# A minibinder against an isocitrate lyase/phosphoenolpyruvate mutase family protein

A helical tyrosine, offering both an aromatic face and a hydroxyl group, distinguishes the binding site on this isocitrate lyase/phosphoenolpyruvate mutase family protein from Actinomycetes. Around it lie leucines, prolines and several polar side chains, including an arginine.

Target sequence: MSFADPPAAEAAVSFAELHRRGEPLVLPNAWDHASAALFAQHFPAIGTTSLGVAAAHGVPDGGGLTPTLDLVRRIAHLPCMISVDIETGPVALIPYLAQLGVVGVNIEDELGPIGPVADKITAIKTMAPGIFVNARTDTHWLGADQQSTIPRLRAYLDAGADGIFVPGLTSRSAISELIDTFDAPLNVLYTPQGPTLPELAALGVARVSMGSALFRAALQAALDQILSISGRPGAQMLNYARIQSLALGQFMAE

Starting 90-residue minibinder: MTVTQLFAYVMDLALDLYHVGKIDDDKDSNTISVIDLDDDDLGMSLTVYKDGSLIIADKDGKSLSYHSKNLKNKQEVLDAIEEAYDFLFR

Structure prediction before any mutation:
């Protein structure tokens, strides 16, 4: 009787296959090489955070694309899958990102017209069909035009998007409505005041990402520690708006 | 090479050689604007057109042009960028 060792490894899991209803992909967002390298030791995939990257470079939110590209090229060697937030950036970047080994992108609508966003999604899927396109709508992030959420997501999925992303969506019933409406994986941001990870899993969410929250938590921890060492009281919570103000030079006055 | 590959090489080389200030998406082209770290007023743009043209220009519009059909690999793209830099700023 001949015994060969069993196959040494299971088949590789693609980035798309990590998106499972009821077993959501937990996707940490990195802002520098250190955070990316650390998260890659514990998670099969990481994303980037546009605010975190922009703030780390002293540029306003919306100016994070260039430093994000520079980060991605430096972390491309890490043994993890990388999804990049390209915001509204040019689709010409997609072959470059694919050449670096990027497996997914987030693209967002900023509540602009549906047609141009859908056309970008189709163009991305045509030139790089292996890239996972996570189509973001800002209806809940910006708190406007929320009745257009489903029509927007339908158009993006019809254009070839692989997943849908609605940052700011925390209502359990609204999440359930999207899960019941679309077969595609739904991504939401984790918030401490919103549903827990087990609750999001039970609803059928397929991906839970962090946005800038981990960047803000790291800065908060460092600040609280040095204030404590200095004998000073702890600081107010570092929210999104406060981080953005650092890039606008208000920090320089203190 | 293809327009897609030309842009990828231009993007990678610009990030490696210069400070990339911004990336613009126009109807028929994509432009990478770079700043020389030694001279904040020195501006260079690298524009890749859908027709395969690469135009490398200074802020006054003095430029050299290249075409994806005449560039065979990343080294030739690098040589083109260095040639254009010398033409514009030497």

Nothing here is measured experimentally: all structures and binding effects are computational predictions. Each design is made from, and compared with, the best one so far, called the reference.

In the starting model, the binder's first helix lies across that tyrosine, Y96, and reaches target L69, R73, A92, L93 and P95. The binder's first strand meets target T66 and the loop residue P90.

## The first helix and its neighbouring strand

The first design carries Q5E, replacing a glutamine in the binder's helix that only grazes target Q99. The substitution is predicted to leave binding about the same, and the reference stands. The glutamate finds no lasting partner, which suggests that a charge at this peripheral position matters little.

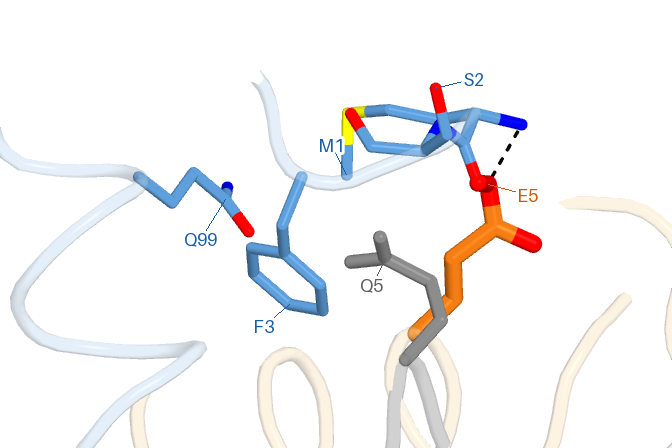
Q5E near target M1, S2, F3 and Q99, with the old side chain in gray, the new one in orange and target residues in blue. Only one of the repeated predictions is pictured each time, with dashes for its possible hydrogen bonds; the text follows the consensus of the predictions, so the two can differ.

The next design pairs Q5N, at the same position beside Q99, with D12Y. Binder D12 forms a salt bridge with target R73, and both rests against Y96 and hydrogen-bonds to it. Checked in silico, the pair looks like a downgrade and is set aside. The binder can no longer be placed reliably. Loss of the aspartate's interactions is a plausible cause, although the two substitutions are not separated.

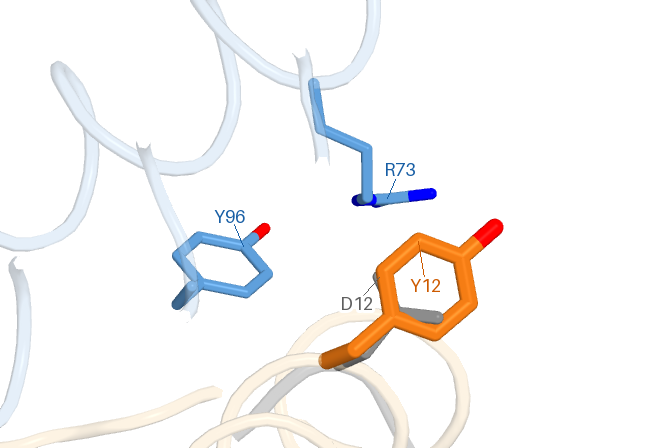
D12Y with target R73 and Y96.

L15F and G21T alter the helix and strand together. Binder L15 lies against target R73 and Y96, with a backbone hydrogen bond to R73, while G21 brushes T66. Under these substitutions the modelled interface becomes stronger, and both enter the reference. F15 trades the leucine's Y96 contact and hydrogen bond for packing across T66, L69, D70 and R73, whereas T21 remains marginal. The broad ring probably covers this target helix better, though a contribution from threonine, which suits strands, cannot be excluded.

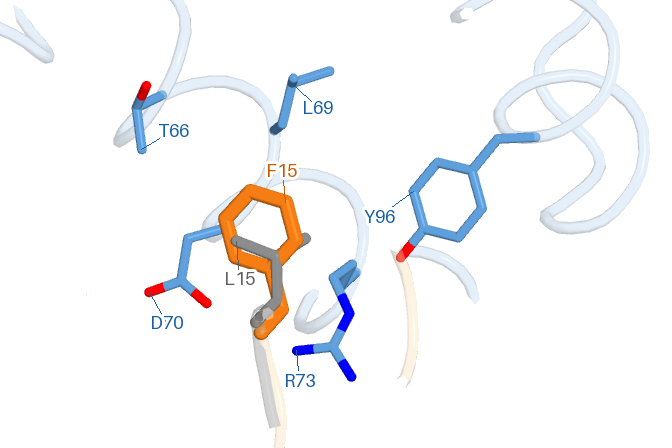
L15F with target T66, L69, D70, R73 and Y96.

D12Y now appears with T21I, replacing the aspartate that links target R73 and Y96 and the threonine at the fringe of T66. The combination is predicted to hurt binding and is not kept. Y12 still leans on Y96, but without the salt bridge or hydrogen bond, and I21 scarcely reaches T66. Both designs containing D12Y thus fall behind, which points toward the aspartate without isolating it.

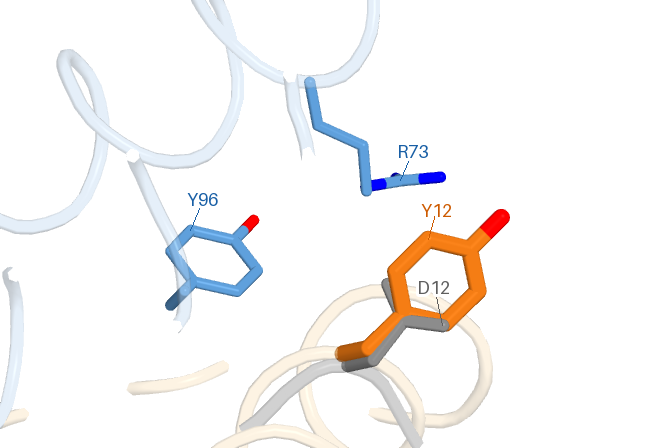
D12Y, in the design that also carries T21I, with target R73 and Y96.

D12M changes that same partner of R73 and Y96 alone. In silico it looks like a downgrade, so D12 stays. No dependable bound arrangement emerges. Methionine can neither balance the arginine's charge nor accept a hydrogen bond as well as a carboxylate, so hydrophobic bulk seems an inadequate replacement here.

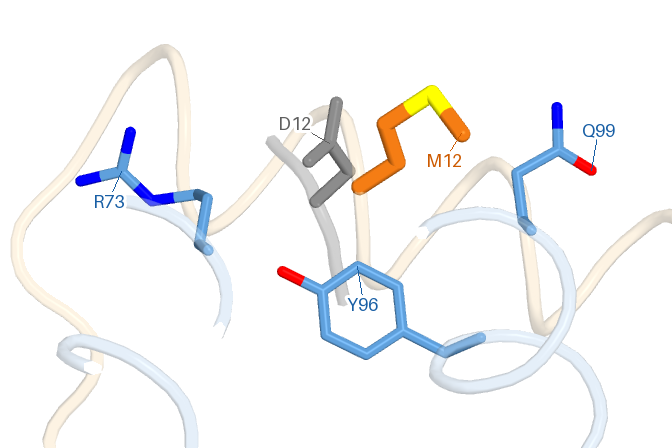
D12M with target R73, Y96 and Q99.

On the strand, V20A shortens a valine that sits against target T66. The computed interface becomes neither stronger nor weaker, and the reference retains valine. A20 makes only glancing contact, but binder I23 now reaches T66, perhaps making up for the lost packing.

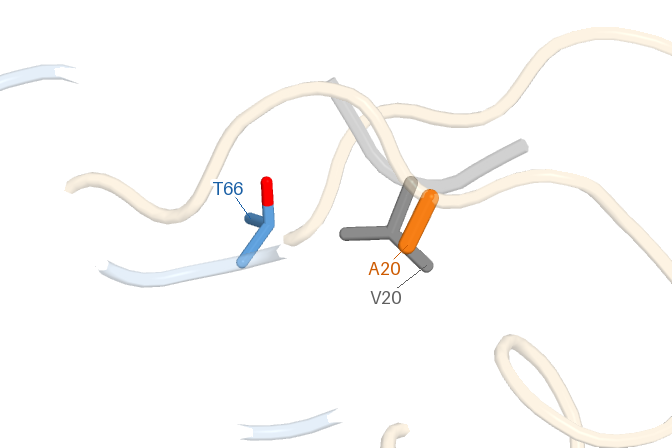
V20A with target T66.

## The helix face over L93 and Y96

M11S replaces a methionine in the binder's helix that, in the current reference, contacts target L93 and Y96. It is predicted to hurt binding severely and is discarded. The model cannot settle on a position for the binder. A small polar serine probably leaves this hydrophobic patch uncovered, and it is also less favourable in a helix.

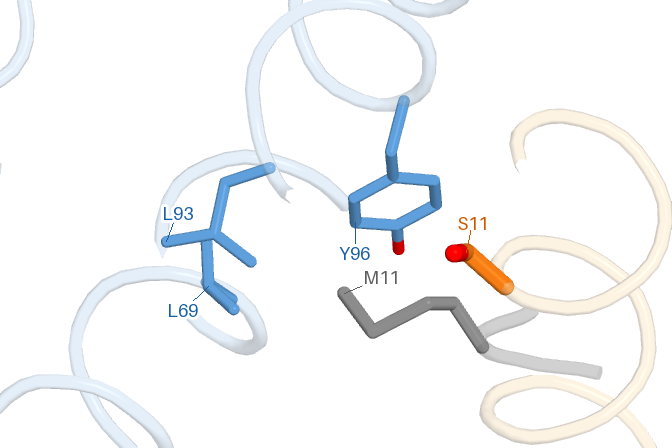
M11S with target L69, L93 and Y96.

M11L exchanges the same methionine, over L93 and Y96, for leucine. Checked computationally, this looks like an upgrade, and it becomes the reference. L11 touches Y96 but not L93, while binder I23 gains contact with T66. The benefit therefore does not seem to come from wider contact at position 11. Leucine may instead supply a similar nonpolar volume with less flexibility, allowing the helix and strand to seat more favourably.

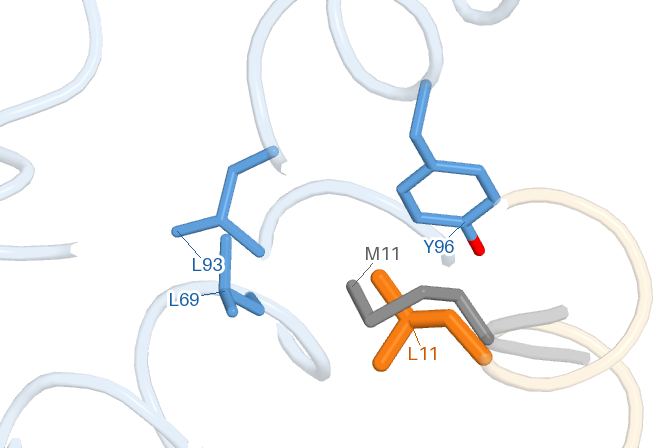
M11L with target L69, L93 and Y96.

L11W puts tryptophan in place of the leucine resting on Y96. Under this substitution the interface is expected to become much weaker, and leucine is retained. No trustworthy complex is obtained, so crowding by the large indole is only an inference. Together, the variants at this position suggest a space suited to a medium-sized hydrophobic side chain.

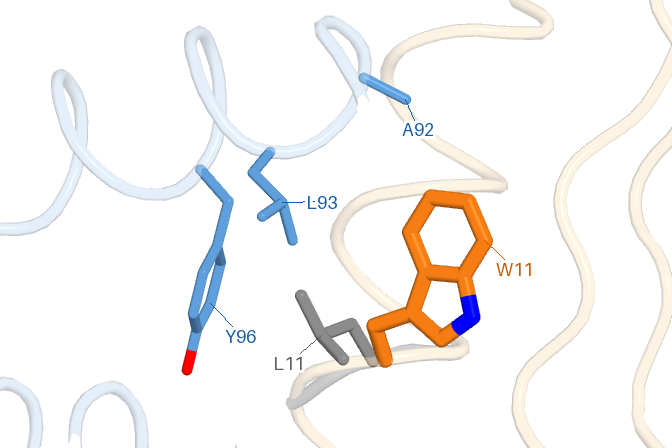
L11W, laid onto the earlier design's pose, with target A92, L93 and Y96.

## Positions flanking Y96

A8N and F15R change the helix on either side of position 11. Binder A8 contacts target Y96, and F15 spans T66, L69, D70 and R73. The pair is predicted to hurt binding greatly and is dropped. The binder's placement becomes uncertain. Arginine could be repelled by R73, and asparagine is a poorer helix former than alanine, so either or both may be responsible.

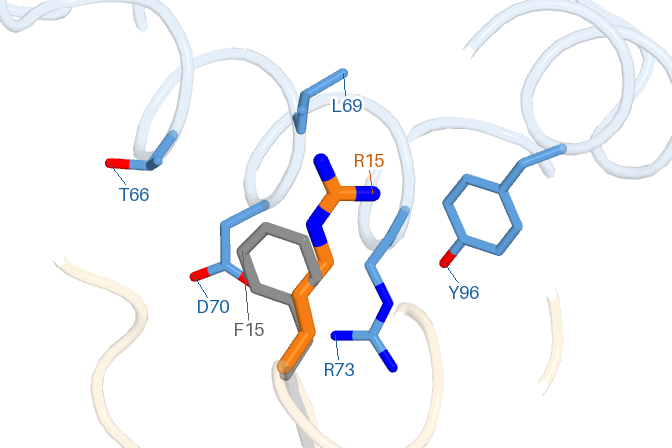
F15R, laid onto the earlier design's pose, with target T66, L69, D70, R73 and Y96.

A8K and T21Q lengthen the alanine beside Y96 and the threonine that skims T66. In silico the result looks about even, leaving the reference unchanged. K8 extends along target P95, Y96 and Q99 and hydrogen-bonds to Q99, while Q21 stays peripheral. The added contacts bring no evident gain, possibly because partly shielding a charged lysine from water offsets them.

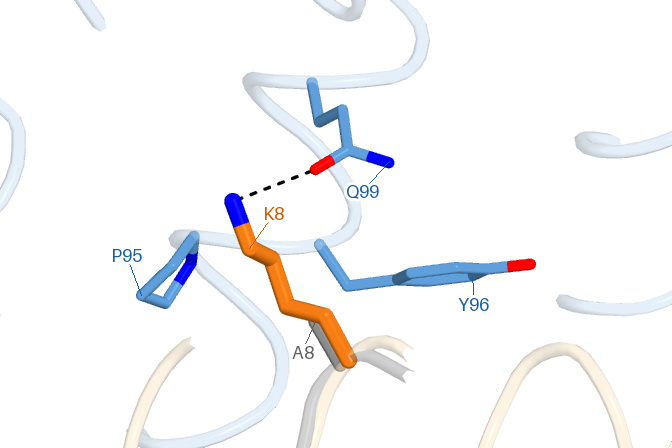
A8K with target P95, Y96 and Q99.

D12W is combined with T21Q, replacing the aspartate bonded to R73 and Y96 along with the threonine near T66. The modelled interface becomes much weaker, and neither substitution is carried forward. W12 lies against target Y96, Q99 and L100 but lacks the aspartate's polar interactions. Binder F15 shifts from T66 to Y96, and I23 loses T66 and L93. Since T21Q also occurs in the preceding, neutral design, the tryptophan is the likelier cause, apparently disturbing packing well beyond its own position.

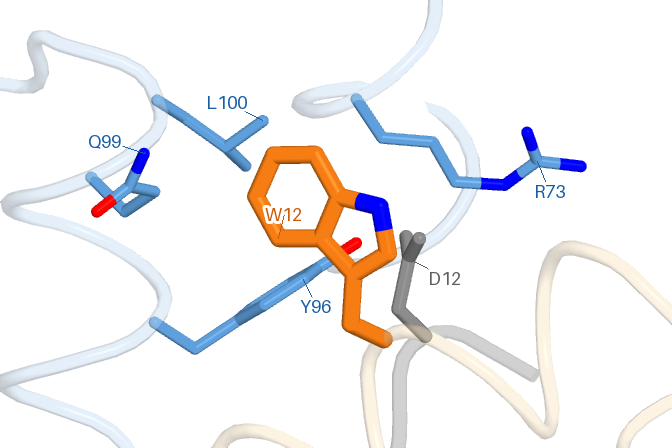
D12W with target R73, Y96, Q99 and L100.

## The rim around P90, Q99 and T66

Q5H accompanies I23L. In this reference, binder Q5 has no persistent target contact, whereas the strand residue I23 nestles among T66, P90 and L93. The pair is predicted to hurt binding substantially and is not adopted. H5 remains unengaged, and L23 keeps only T66. Binder F15 also loses T66, and N30, on the second strand, loses A92. These changes implicate position 23, where isoleucine's branching may suit both the strand and the target surface, although I23L is not examined alone.

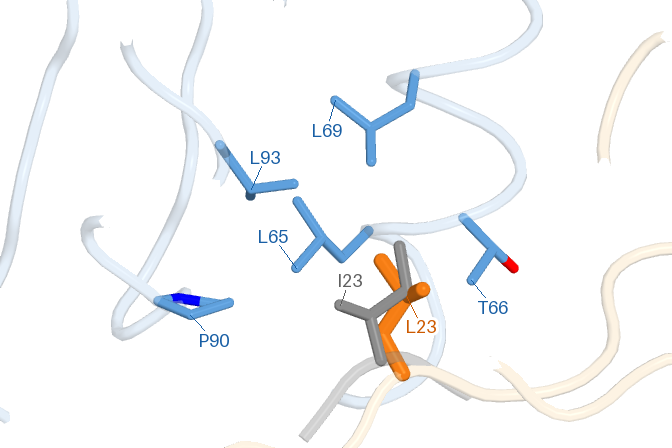
I23L with target L65, T66, L69, P90 and L93.

A8M replaces the helix alanine, whose only contact is Y96, with methionine. The computation marks it as an upgrade, and it joins the reference. M8 stretches over target P95, Y96 and Q99, although binder N30 loses contact with A92. Methionine covers the same residues as lysine without carrying a charge, which may explain why its extra reach pays off.

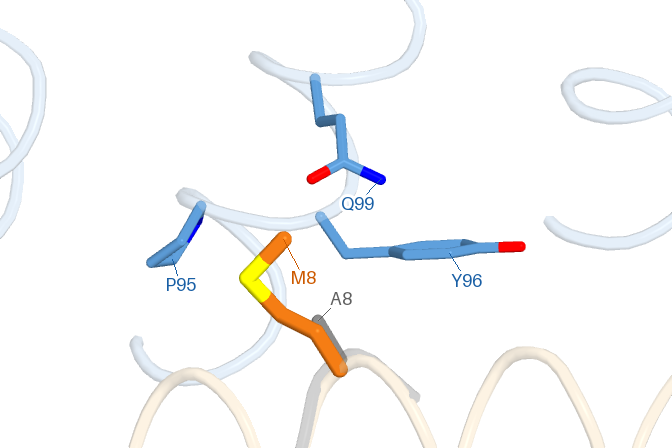
A8M with target P95, Y96 and Q99.

F15Y adds a hydroxyl to the ring that now lies against target L69, D70 and R73. The predicted interface becomes neither stronger nor weaker, so phenylalanine remains. Y15 preserves those contacts and adds a hydrogen bond to the backbone of T66. That bond may merely repay the cost of removing the hydroxyl from water.

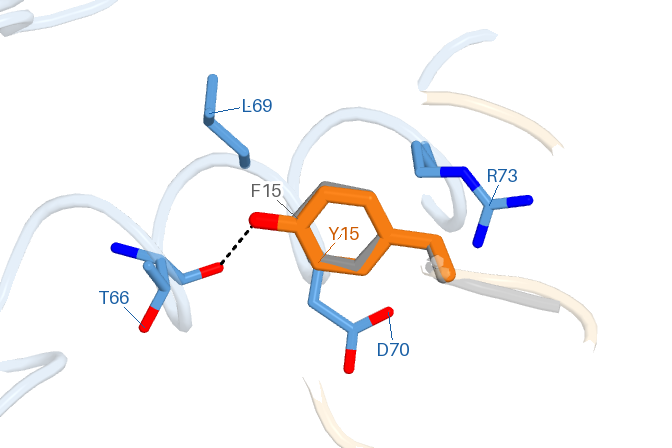
F15Y with target T66, L69, D70 and R73.

## The interface as a whole

The best design overall carries A8M, M11L, L15F and G21T. It is predicted to bind far better than the start, and its interface is modelled with confidence.

Final sequence: MTVTQLFMYVLDLAFDLYHVTKIDDDKDSNTISVIDLDDDDLGMSLTVYKDGSLIIADKDGKSLSYHSKNLKNKQEVLDAIEEAYDFLFR

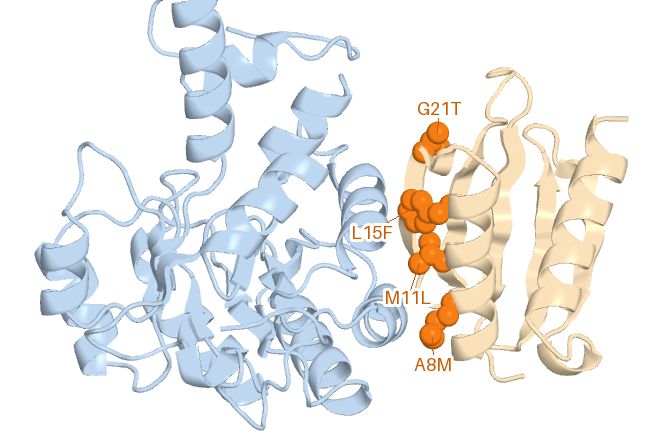
The whole final complex, with the target in pale blue, the binder in pale orange and side chains that differ from the start as orange spheres.

The predictions favor a binder helix that meets target Y96 with nonpolar side chains and R73 with acidic ones. They prefer a long, uncharged methionine at position 8, a medium-sized leucine at 11, and an aromatic ring, either phenylalanine or tyrosine, at 15. Aspartate at 12 links R73 to Y96, while D16 also forms a salt bridge with R73. On the strand, isoleucine appears preferred at 23, where it spans T66, P90 and L93. Binder T4, F7 and D25 contact P95, A92 and P90 respectively, but their preferences are untested.

Position 5 tolerates glutamate, position 20 tolerates alanine, and position 21 stays at the margin. The predictions argue against a small polar or very bulky residue at 11 and against trading the carboxylate at 12 for hydrophobic bulk. Less certainly, because they occur only in paired substitutions, asparagine at 8, arginine at 15 and leucine at 23 are also best avoided.